Biochemist: Which surface of the Enterococcus N-acetyltransferase does this antibody Fv cover?

Here is the target: MIRTARVEDAETINKLNKEELGYEMPLSETTKQLKYILAQPEIYVIDVYEEEGTRKVLGYVHAQKYATLLSPTLFNILALAVSSKAQHQGIGRRLMESVEKQGKERGYFGVRLNSGEHRNEAHRFYERIGYHSTKWQKQFQKRFSK

And the starting design: VH: QVQLQESGPGLVKPSETLSLTCTVSGFSISDYSWHWVRQAPGKGLEWLGVIYTRGITVYNTPFTSRLTISVDTSKNQFSLKLSSVTAADTAVYYCARRYNGYFEHWGQGTLVTVSS VL: EIVLTQSPDFQSVTPKEKVTITCRASQSVFRFLHWYQQKPDQSPKLLIKHATKLESGIPSRFSGSGSGTDFTLTINSLEAEDAATYYCQQGQGELTTFGQGTKLEIK

This is the structural model for those sequences.
Amino acid sequence: MIRTARVEDAETINKLNKEELGYEMPLSETTKQLKYILAQPEIYVIDVYEEEGTRKVLGYVHAQKYATLLSPTLFNILALAVSSKAQHQGIGRRLMESVEKQGKERGYFGVRLNSGEHRNEAHRFYERIGYHSTKWQKQFQKRFSK
Amino acid sequence: QVQLQESGPGLVKPSETLSLTCTVSGFSISDYSWHWVRQAPGKGLEWLGVIYTRGITVYNTPFTSRLTISVDTSKNQFSLKLSSVTAADTAVYYCARRYNGYFEHWGQGTLVTVSS
Amino acid sequence: EIVLTQSPDFQSVTPKEKVTITCRASQSVFRFLHWYQQKPDQSPKLLIKHATKLESGIPSRFSGSGSGTDFTLTINSLEAEDAATYYCQQGQGELTTFGQGTKLEIK
């Protein structure tokens, strides 16, 4: 079952981020950011897949309204994580379909994302569900503190 | 087959609140977004606003202070309330579904007359 | 706000003629421009979606063209049943607007 995330999902989302995406953040900071995201539903979509029998959250998708001067408005996928122990159940596809449907309901042009250069399994997944890779991009970053 | 049907009073007194309901069949109301559009007699179509899934509302600028769109999932209905009406709010009111940018399903429309 | 301006407001037409209606957007709507037909006492009926795509069940005498700010609806050989008011609509993003309408009447 796909539903909007709740603040109570923060711990599971934090674990999914570490275990499936390789990002560590203190639970208190994940919770703070989740509250901020949930307070802005006109900008952010954050949905979870909840298993019916166990009520466990097995995956989530986080997208943002991507308003730019270079194209019509899109959704940009910020994160997609699915528990590795729940593979082969189509959970990633269903989470992406939820964002795509909401984009069409809002009149957005489509859905876009970047995927890391070496995430070959993710690349195959996106291609299988109808996404097309268009170009390579370098990521540049300048931090204002160390 | 998706059907949309407007209902509500056909006559509303000035300064009161216009209230309409759209009953939806063929779709679950919570899975889609729903629009109100009106047309004053002899005039063009005017978009009023939308309620998206998850309850997000967006209203056309002239109506932001007077318009409320809401959903009743138990009845598979969505509704419109327009406060402080005048004769200028006399119109045929349509509920409609927009998807992928265009309106593919429309109700039959209901005339609401604002008169003392 | 994106303003859609249709031309003409009104046209008296003869059956079998080619009829052209224009819609100009105040800023680019890319191809998110749609056309509707409305006959007296009826709900609007979708004709053309995304500037050029004919809706299922609509006669092939209807066609649409354009992108960006300038769009055209064409009725290639007018029939008497085409007497109606025609609206363009832009649907880019959450907001949407309609043109003021073009009324076609049979001479």
């Amino acid at each position: 079952m796909i539903r909007t995330a709740r603040v109570e999902d923060a711990e599971t989302i934090n674990k999914l981020n570490k275990e499936e995406l390789g990002y560590e953040m203190p639970l208190s900071e994940t919770t703070k950011q989740l509250k901020y995201i949930l307070a802005q539903p006109e900008i952010y979509v954050i949905d979870v897949y909840e298993e019916e029998g166990t009520r466990k959250v097995l995956g989530y998708v986080h997208a943002q309204k991507y308003a730019t001067l270079l194209s019509p408005t899109l959704f940009n996928i910020l994160a997609l994580a699915v528990s590795s122990k729940a593979q082969h159940q189509g959970i990633g596809r269903r989470l992406m379909e939820s964002v795509e449907k909401q984009g069409k309901e809002r009149g957005y042009f489509g859905v876009r994302l970047n995927s890391g250069e070496h995430r070959n399994e993710a690349h195959r997944f996106y291609e299988r569900i109808g996404y097309h890779s268009t170009k390579w991009q370098k990521q540049f970053q300048k931090r204002f503190s160390k | 087959q998706v059907q949309l049907q407007e209902s509500g009073p056909g006559l509303v007194k000035p300064s009161e609140t216009l209230s309409l309901t759209c009953t939806v069949s063929g779709f679950s109301i919570s899975d889609y977004s729903w629009h109100w559009v009106r047309q004053a007699p002899g005039k063009g179509l005017e978009w009023l606003g939308v309620i998206y899934t998850r309850g997000i509302t967006v209203y056309n600028t002239p109506f932001t202070s007077r318009l409320t769109i809401s959903v009743d999932t138990s009845k598979n209905q969505f509704s419109l309330k327009l406060s402080s009406v005048t004769a200028a709010d006399t119109a045929v009111y349509y509920c409609a579904r927009r998807y992928n940018g265009y309106f593919e399903h429309w109700g039959q429309g209901t005339l609401v007359t604002v008169s003392s | 706000e994106i303003v859609l301006t249709q031309s003409p407001d009104f046209q008296s037409v003869t059956p079998k003629e080619k009829v052209t209606i224009t819609c100009r957007a105040s800023q680019s709507v890319f191809r998110f421009l749609h056309w509707y037909q409305q006959k007296p006492d009826q709900s609007p009926k979708l004709l053309i979606k995304h500037a050029t795509k004919l809706e299922s069940g609509i006669p092939s005498r209807f066609s649409g063209s354009g992108s960006g700010t300038d769009f055209t609806l064409t009725i290639n050989s007018l029939e008497a049943e085409d007497a109606a008011t025609y609206y363009c609509q832009q649907g880019q993003g959450e907001l949407t607007t309609f043109g003021q309408g073009t009324k076609l009447e049979i001479k």

Structural biologist: Mainly the end of a helix, Lys101 to Arg106, and the following loop through Phe109, with neighbours including Asp47, Lys65 and Pro72. Binder residues carry a VH or VL label and are numbered sequentially along each chain. All structures and outcomes here are computed predictions, untested by experiment.

Biochemist: What comes of aspartate in place of VL Gly93, in CDR-L3?

Structural biologist: Predicted affinity decreases sharply. The glycine makes a backbone hydrogen bond with target Gly107, whereas the variant cannot be placed reliably. A negative charge may be unwelcome beside VL Glu94 and the target loop's carbonyls.

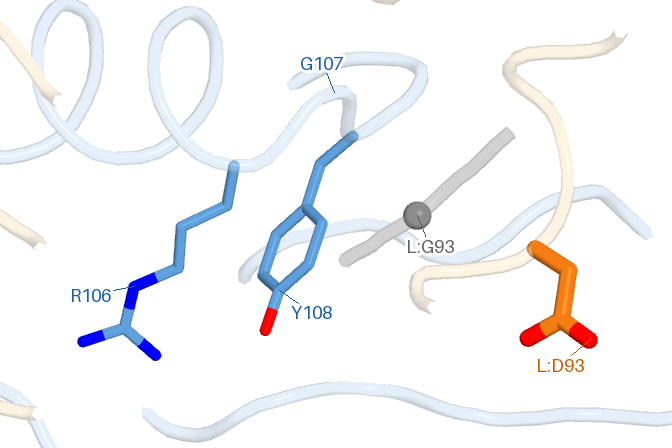
Aspartate (orange) in place of VL Gly93 (gray), overlaid on the earlier pose, with target Arg106, Gly107 and Tyr108 in blue. Only one of the repeated predictions is pictured each time, with dashes for its possible hydrogen bonds; the text counts only contacts that most of the models share.

Biochemist: And methionine in place of VH Gly101, in CDR-H3?

Structural biologist: It ranks about level, so glycine stays. Glycine only grazes target Lys104, while methionine rests on Gly107, and VH Arg98 gains a hydrogen bond to the Glu105 backbone. However, VH Tyr99 and VH Asn100 lose contacts with Lys104, so the changes may cancel.

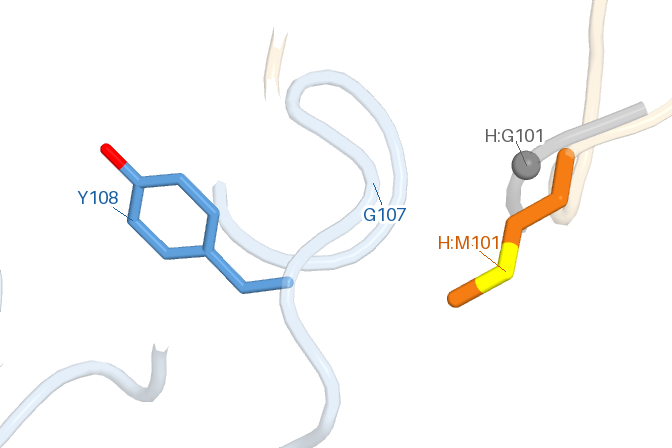
Methionine in place of VH Gly101, with target Gly107 and Tyr108.

Biochemist: What about aspartate in place of VL Glu94, in CDR-L3?

Structural biologist: Computed binding holds steady, and glutamate is retained. The shorter acid keeps the salt bridge to target Lys65 and the backbone bond with Arg106 but no longer reaches Tyr108. Either that contact matters little, or a new bond from VH Arg98 to the target's Glu105 backbone compensates.

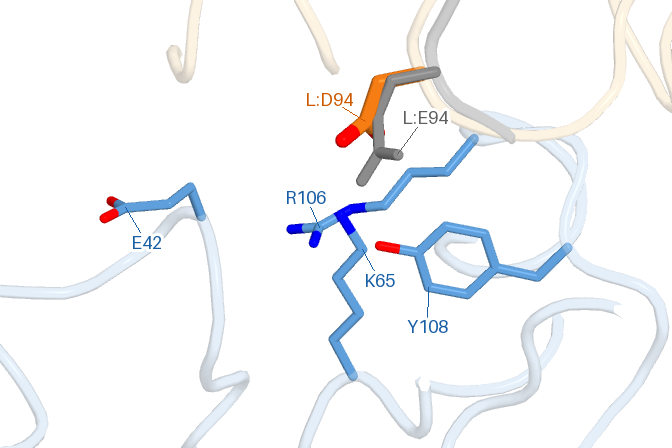
Aspartate in place of VL Glu94, with target Lys65, Arg106 and Tyr108.

Biochemist: How about glycine in place of VL Phe30, in CDR-L1, with phenylalanine in place of VL Gln92, in CDR-L3?

Structural biologist: The pair ranks far lower. VL Phe30 lies against target Pro72, and the glutamine brushes Pro72 and Gly107; the variant has no dependable placement. Stripping an aromatic ring from the proline could be costly, but this step cannot separate the substitutions.

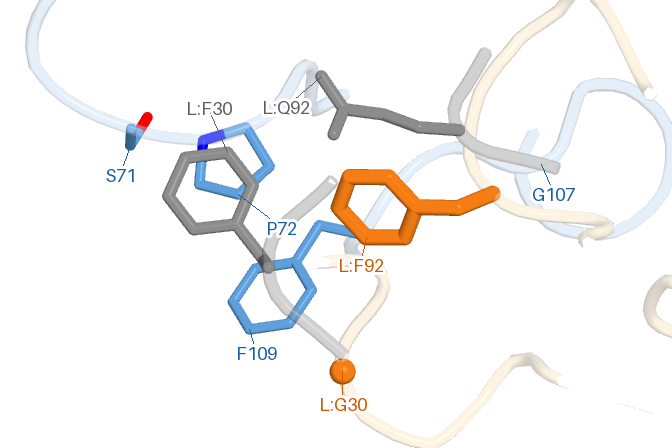
Glycine in place of VL Phe30 and phenylalanine in place of VL Gln92, with target Pro72, Gly107 and Phe109.

Biochemist: And histidine in place of VH Arg97, in CDR-H3?

Structural biologist: Predicted affinity is essentially unchanged. Neither residue touches the target consistently, which probably explains the indifference. The starting sequence remains the working design.

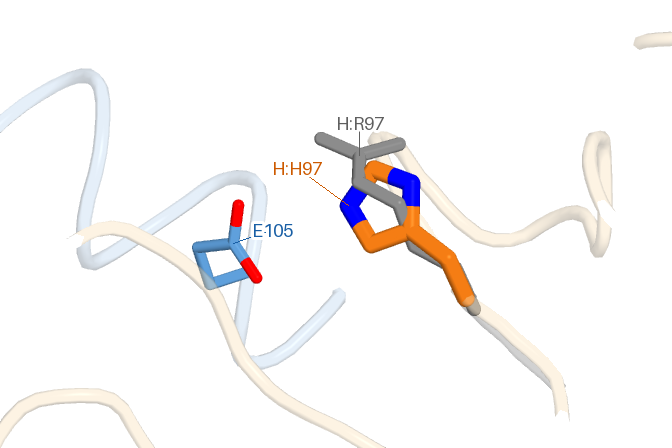
Histidine in place of VH Arg97, with target Glu105.

Biochemist: What happens with arginine in place of VH Asp31, in CDR-H1, and proline in place of VH Arg54, in CDR-H2?

Structural biologist: Computed binding goes down steeply. Beforehand, the aspartate's backbone bonds to target Lys101, while VH Arg54 forms a salt bridge with Asp47, hydrogen-bonds to Thr4 and leans on Gln102. Afterwards, the arrangement is uncertain. Proline cannot supply those polar contacts and may distort the loop, though the new arginine could also repel Lys101.

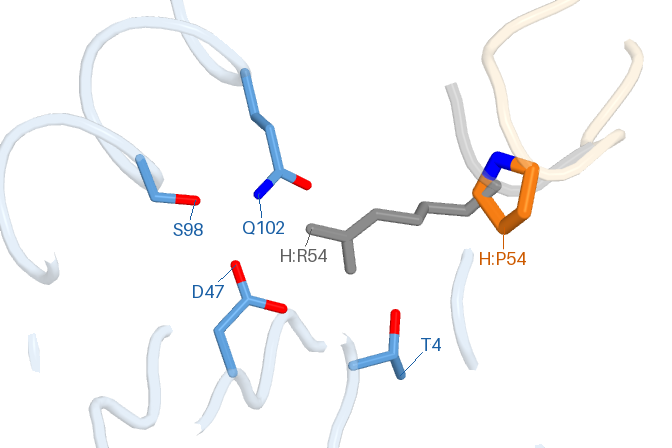
Proline in place of VH Arg54, overlaid on the earlier pose, with target Thr4, Asp47 and Gln102.

Biochemist: And phenylalanine in place of VH Tyr52, in CDR-H2?

Structural biologist: Predicted affinity increases, and this becomes the working design. Both rings lie against target Glu105 and Arg106, so the contacts don't explain the gain. Possibly the hydroxyl is partly buried without a good partner, making its removal favorable.

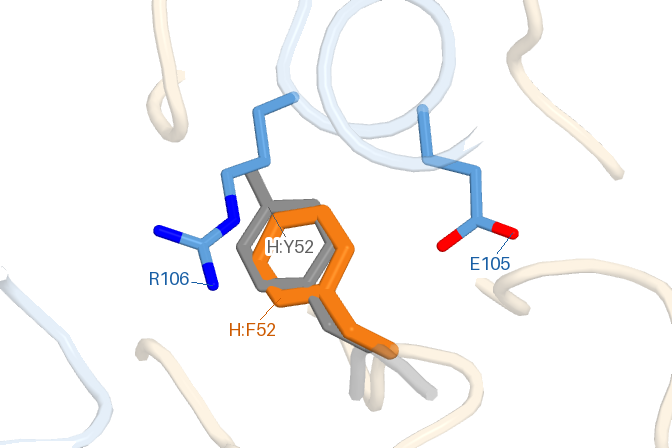
Phenylalanine in place of VH Tyr52, with target Glu105 and Arg106.

Biochemist: What does tryptophan in place of VL Phe32 do, in CDR-L1?

Structural biologist: The ranking hardly moves, so phenylalanine stays. Either ring covers target Gly107, Tyr108 and Phe109, suggesting that extra bulk adds little. Meanwhile, target Glu105 trades contacts with VH Thr53 for new ones with VH Tyr32 and VH Ser33.

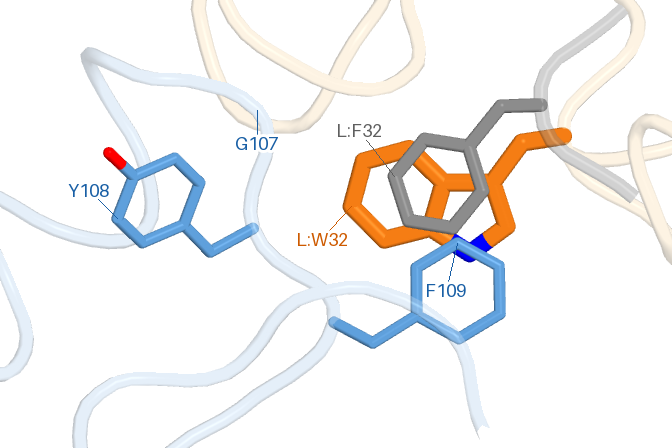
Tryptophan in place of VL Phe32, with target Gly107, Tyr108 and Phe109.

Biochemist: And leucine in place of VL Phe32, together with lysine in place of VH Tyr99, in CDR-H3?

Structural biologist: Computed binding goes down, and neither is kept. The tyrosine rests on target Lys104 and Glu105, but lysine finds no lasting partner. Leucine gives up the Gly107 to Phe109 patch and merely skims Pro72. VH Asp31 and VL Glu94 gain salt bridges, yet backbone bonds from VH Asp31 and VH Asn100 to the helix disappear. Added charge pairs seem a poor exchange for close fit, though either substitution could be responsible.

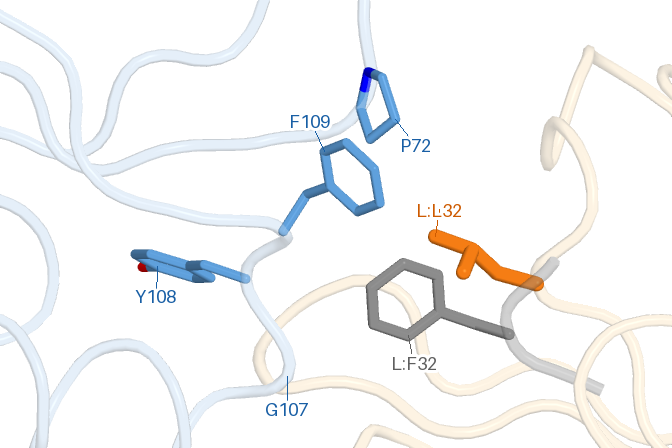
Leucine in place of VL Phe32, with target Pro72, Gly107, Tyr108 and Phe109.

Biochemist: How does serine in place of VH Thr53 fare, in CDR-H2?

Structural biologist: It ranks higher and joins the working design. Threonine touches target Glu105 and hydrogen-bonds to it; serine bonds to it through both side chain and backbone. Dropping the methyl group may let the loop settle around the carboxylate.

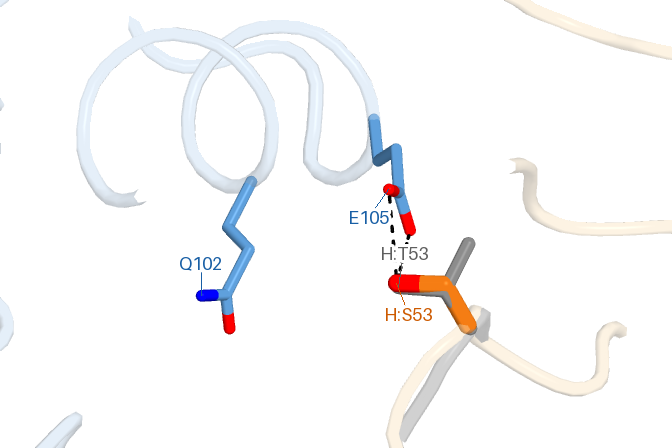
Serine in place of VH Thr53, with target Gln102 and Glu105.

Biochemist: What about glycine in place of VH Ser33, in CDR-H1, with methionine in place of VL Gly93?

Structural biologist: Predicted affinity stays about the same, and neither carries forward. Glycine loses most of serine's contact with target Glu105. Methionine reaches Thr73 but gives up the backbone bonds VL Gly93 now makes with Arg106 and Gly107. New packing, of VH Asn100 on Lys104 and VL Phe32 on Pro72, may help offset that. So VL position 93 can accept a side chain, at least in this combination.

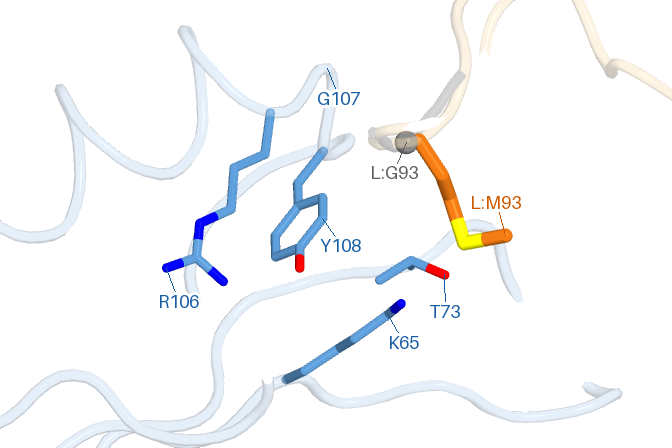
Methionine in place of VL Gly93, with target Thr73, Arg106 and Gly107.

Biochemist: And tryptophan in place of VH Tyr99, with tyrosine in place of VL Gln92?

Structural biologist: Computed binding goes up, and the working design takes both. Tryptophan covers target Lys101, Lys104 and Glu105, as its predecessor does by this stage, perhaps offering their aliphatic stems a broader face. Where glutamine made only glancing contact, VL Tyr92 sits against Pro72 and Thr73 and hydrogen-bonds to the Thr73 backbone. VL Gly93 loses its bond with Arg106. Neither substitution can be credited alone.

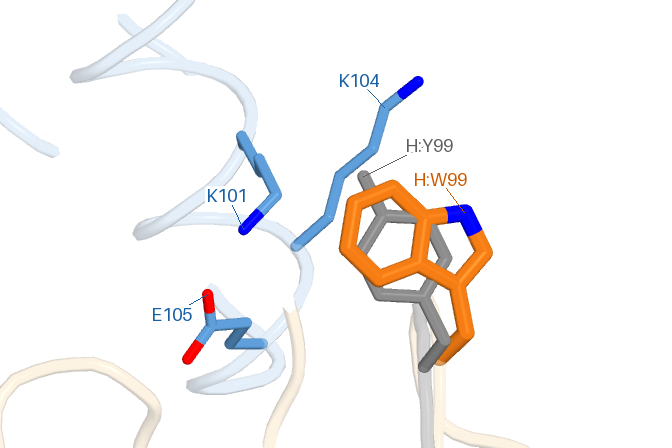
Tryptophan in place of VH Tyr99, with target Lys101, Lys104 and Glu105.

Biochemist: What follows from tyrosine in place of VH Arg54 and aspartate in place of VH Trp99?

Structural biologist: Predicted affinity decreases greatly, so both are dropped. The arginine engages target Thr4, Asp47, Ser98 and Gln102, and the tryptophan covers the helix; without them, no trustworthy arrangement emerges. Tyrosine cannot form the salt bridge, and aspartate puts a small acid near Glu105. Either could account for the loss.

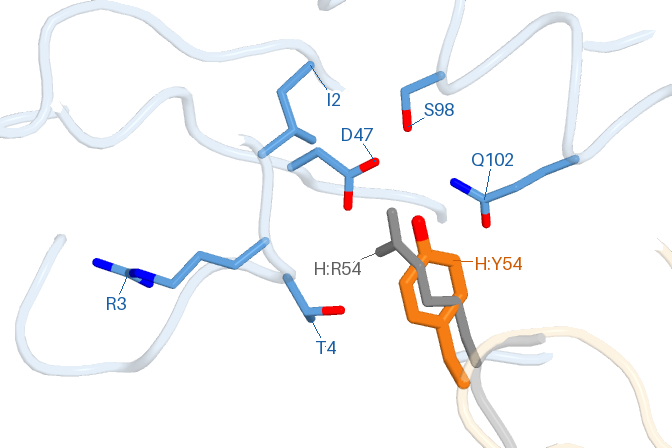
Tyrosine in place of VH Arg54, overlaid on the earlier pose, with target Thr4, Asp47, Ser98 and Gln102.

Biochemist: And serine in place of VH Trp99, with tryptophan in place of VL Tyr92?

Structural biologist: That step ranks much lower and is set aside. Serine keeps none of the ring's steady helix contacts. VL Trp92 still meets target Pro72 but loses Thr73, plausibly for want of the hydroxyl. VH Arg98 and VH Asn100 lose bonds to the target backbone, and VL Phe32 leaves Gly107. A salt bridge from VH Asp31 to Lys101 and packing of VL Glu94 on Arg106 apparently cannot compensate.

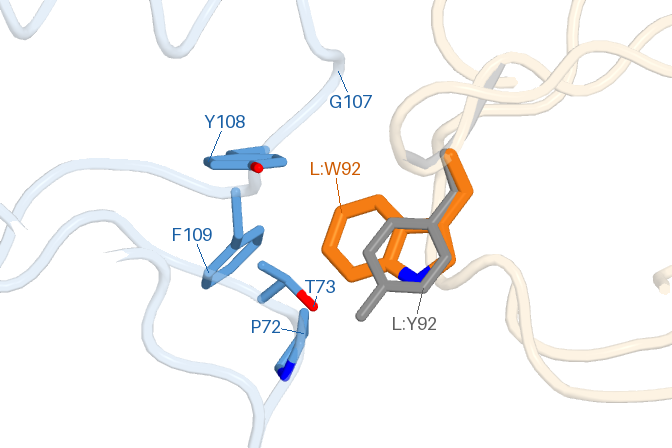
Tryptophan in place of VL Tyr92, with target Pro72, Thr73 and Gly107.

Biochemist: Which design comes out best?

Structural biologist: The one carrying VH Phe52, VH Ser53, VH Trp99 and VL Tyr92. It ranks far higher than the start, with a confidently predicted interface.

Its sequence is: VH: QVQLQESGPGLVKPSETLSLTCTVSGFSISDYSWHWVRQAPGKGLEWLGVIFSRGITVYNTPFTSRLTISVDTSKNQFSLKLSSVTAADTAVYYCARRWNGYFEHWGQGTLVTVSS VL: EIVLTQSPDFQSVTPKEKVTITCRASQSVFRFLHWYQQKPDQSPKLLIKHATKLESGIPSRFSGSGSGTDFTLTINSLEAEDAATYYCQQGYGELTTFGQGTKLEIK

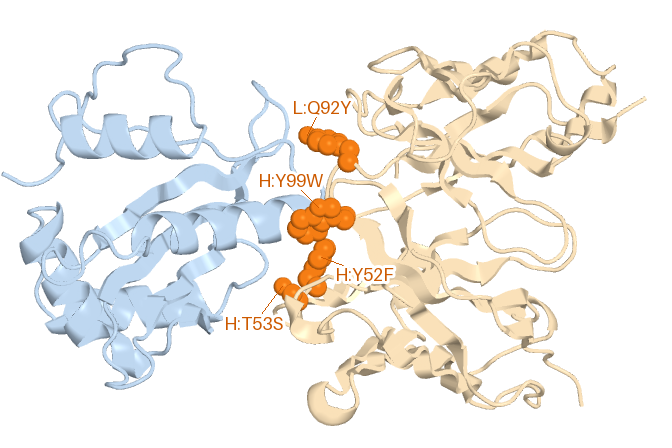
The whole final complex, with the target pale blue, the binder pale orange and side chains that differ from the start as orange spheres.

Biochemist: So what does this target want from a binder?

Structural biologist: The predictions favor rings against the charged helix, with phenylalanine at VH 52 and a large aromatic at VH 99, plus a small hydrogen-bond donor at VH 53 for target Glu105. They favor aromatics at VL 30, 32 and 92 over the target's Pro72 and Gly107 loops, with tyrosine at VL 92 reaching Thr73. Charge pairs complete the site: VH Arg54 with target Asp47, and either acid at VL 94 with Lys65.

They disfavor aspartate at VL 93, replacing VH Arg54, and trading the rings at VH 99, VL 30 or VL 32 for non-aromatic residues. Those warnings about the arginine and the rings, like the case for VL Tyr92, rest on paired substitutions, so each position's share remains uncertain.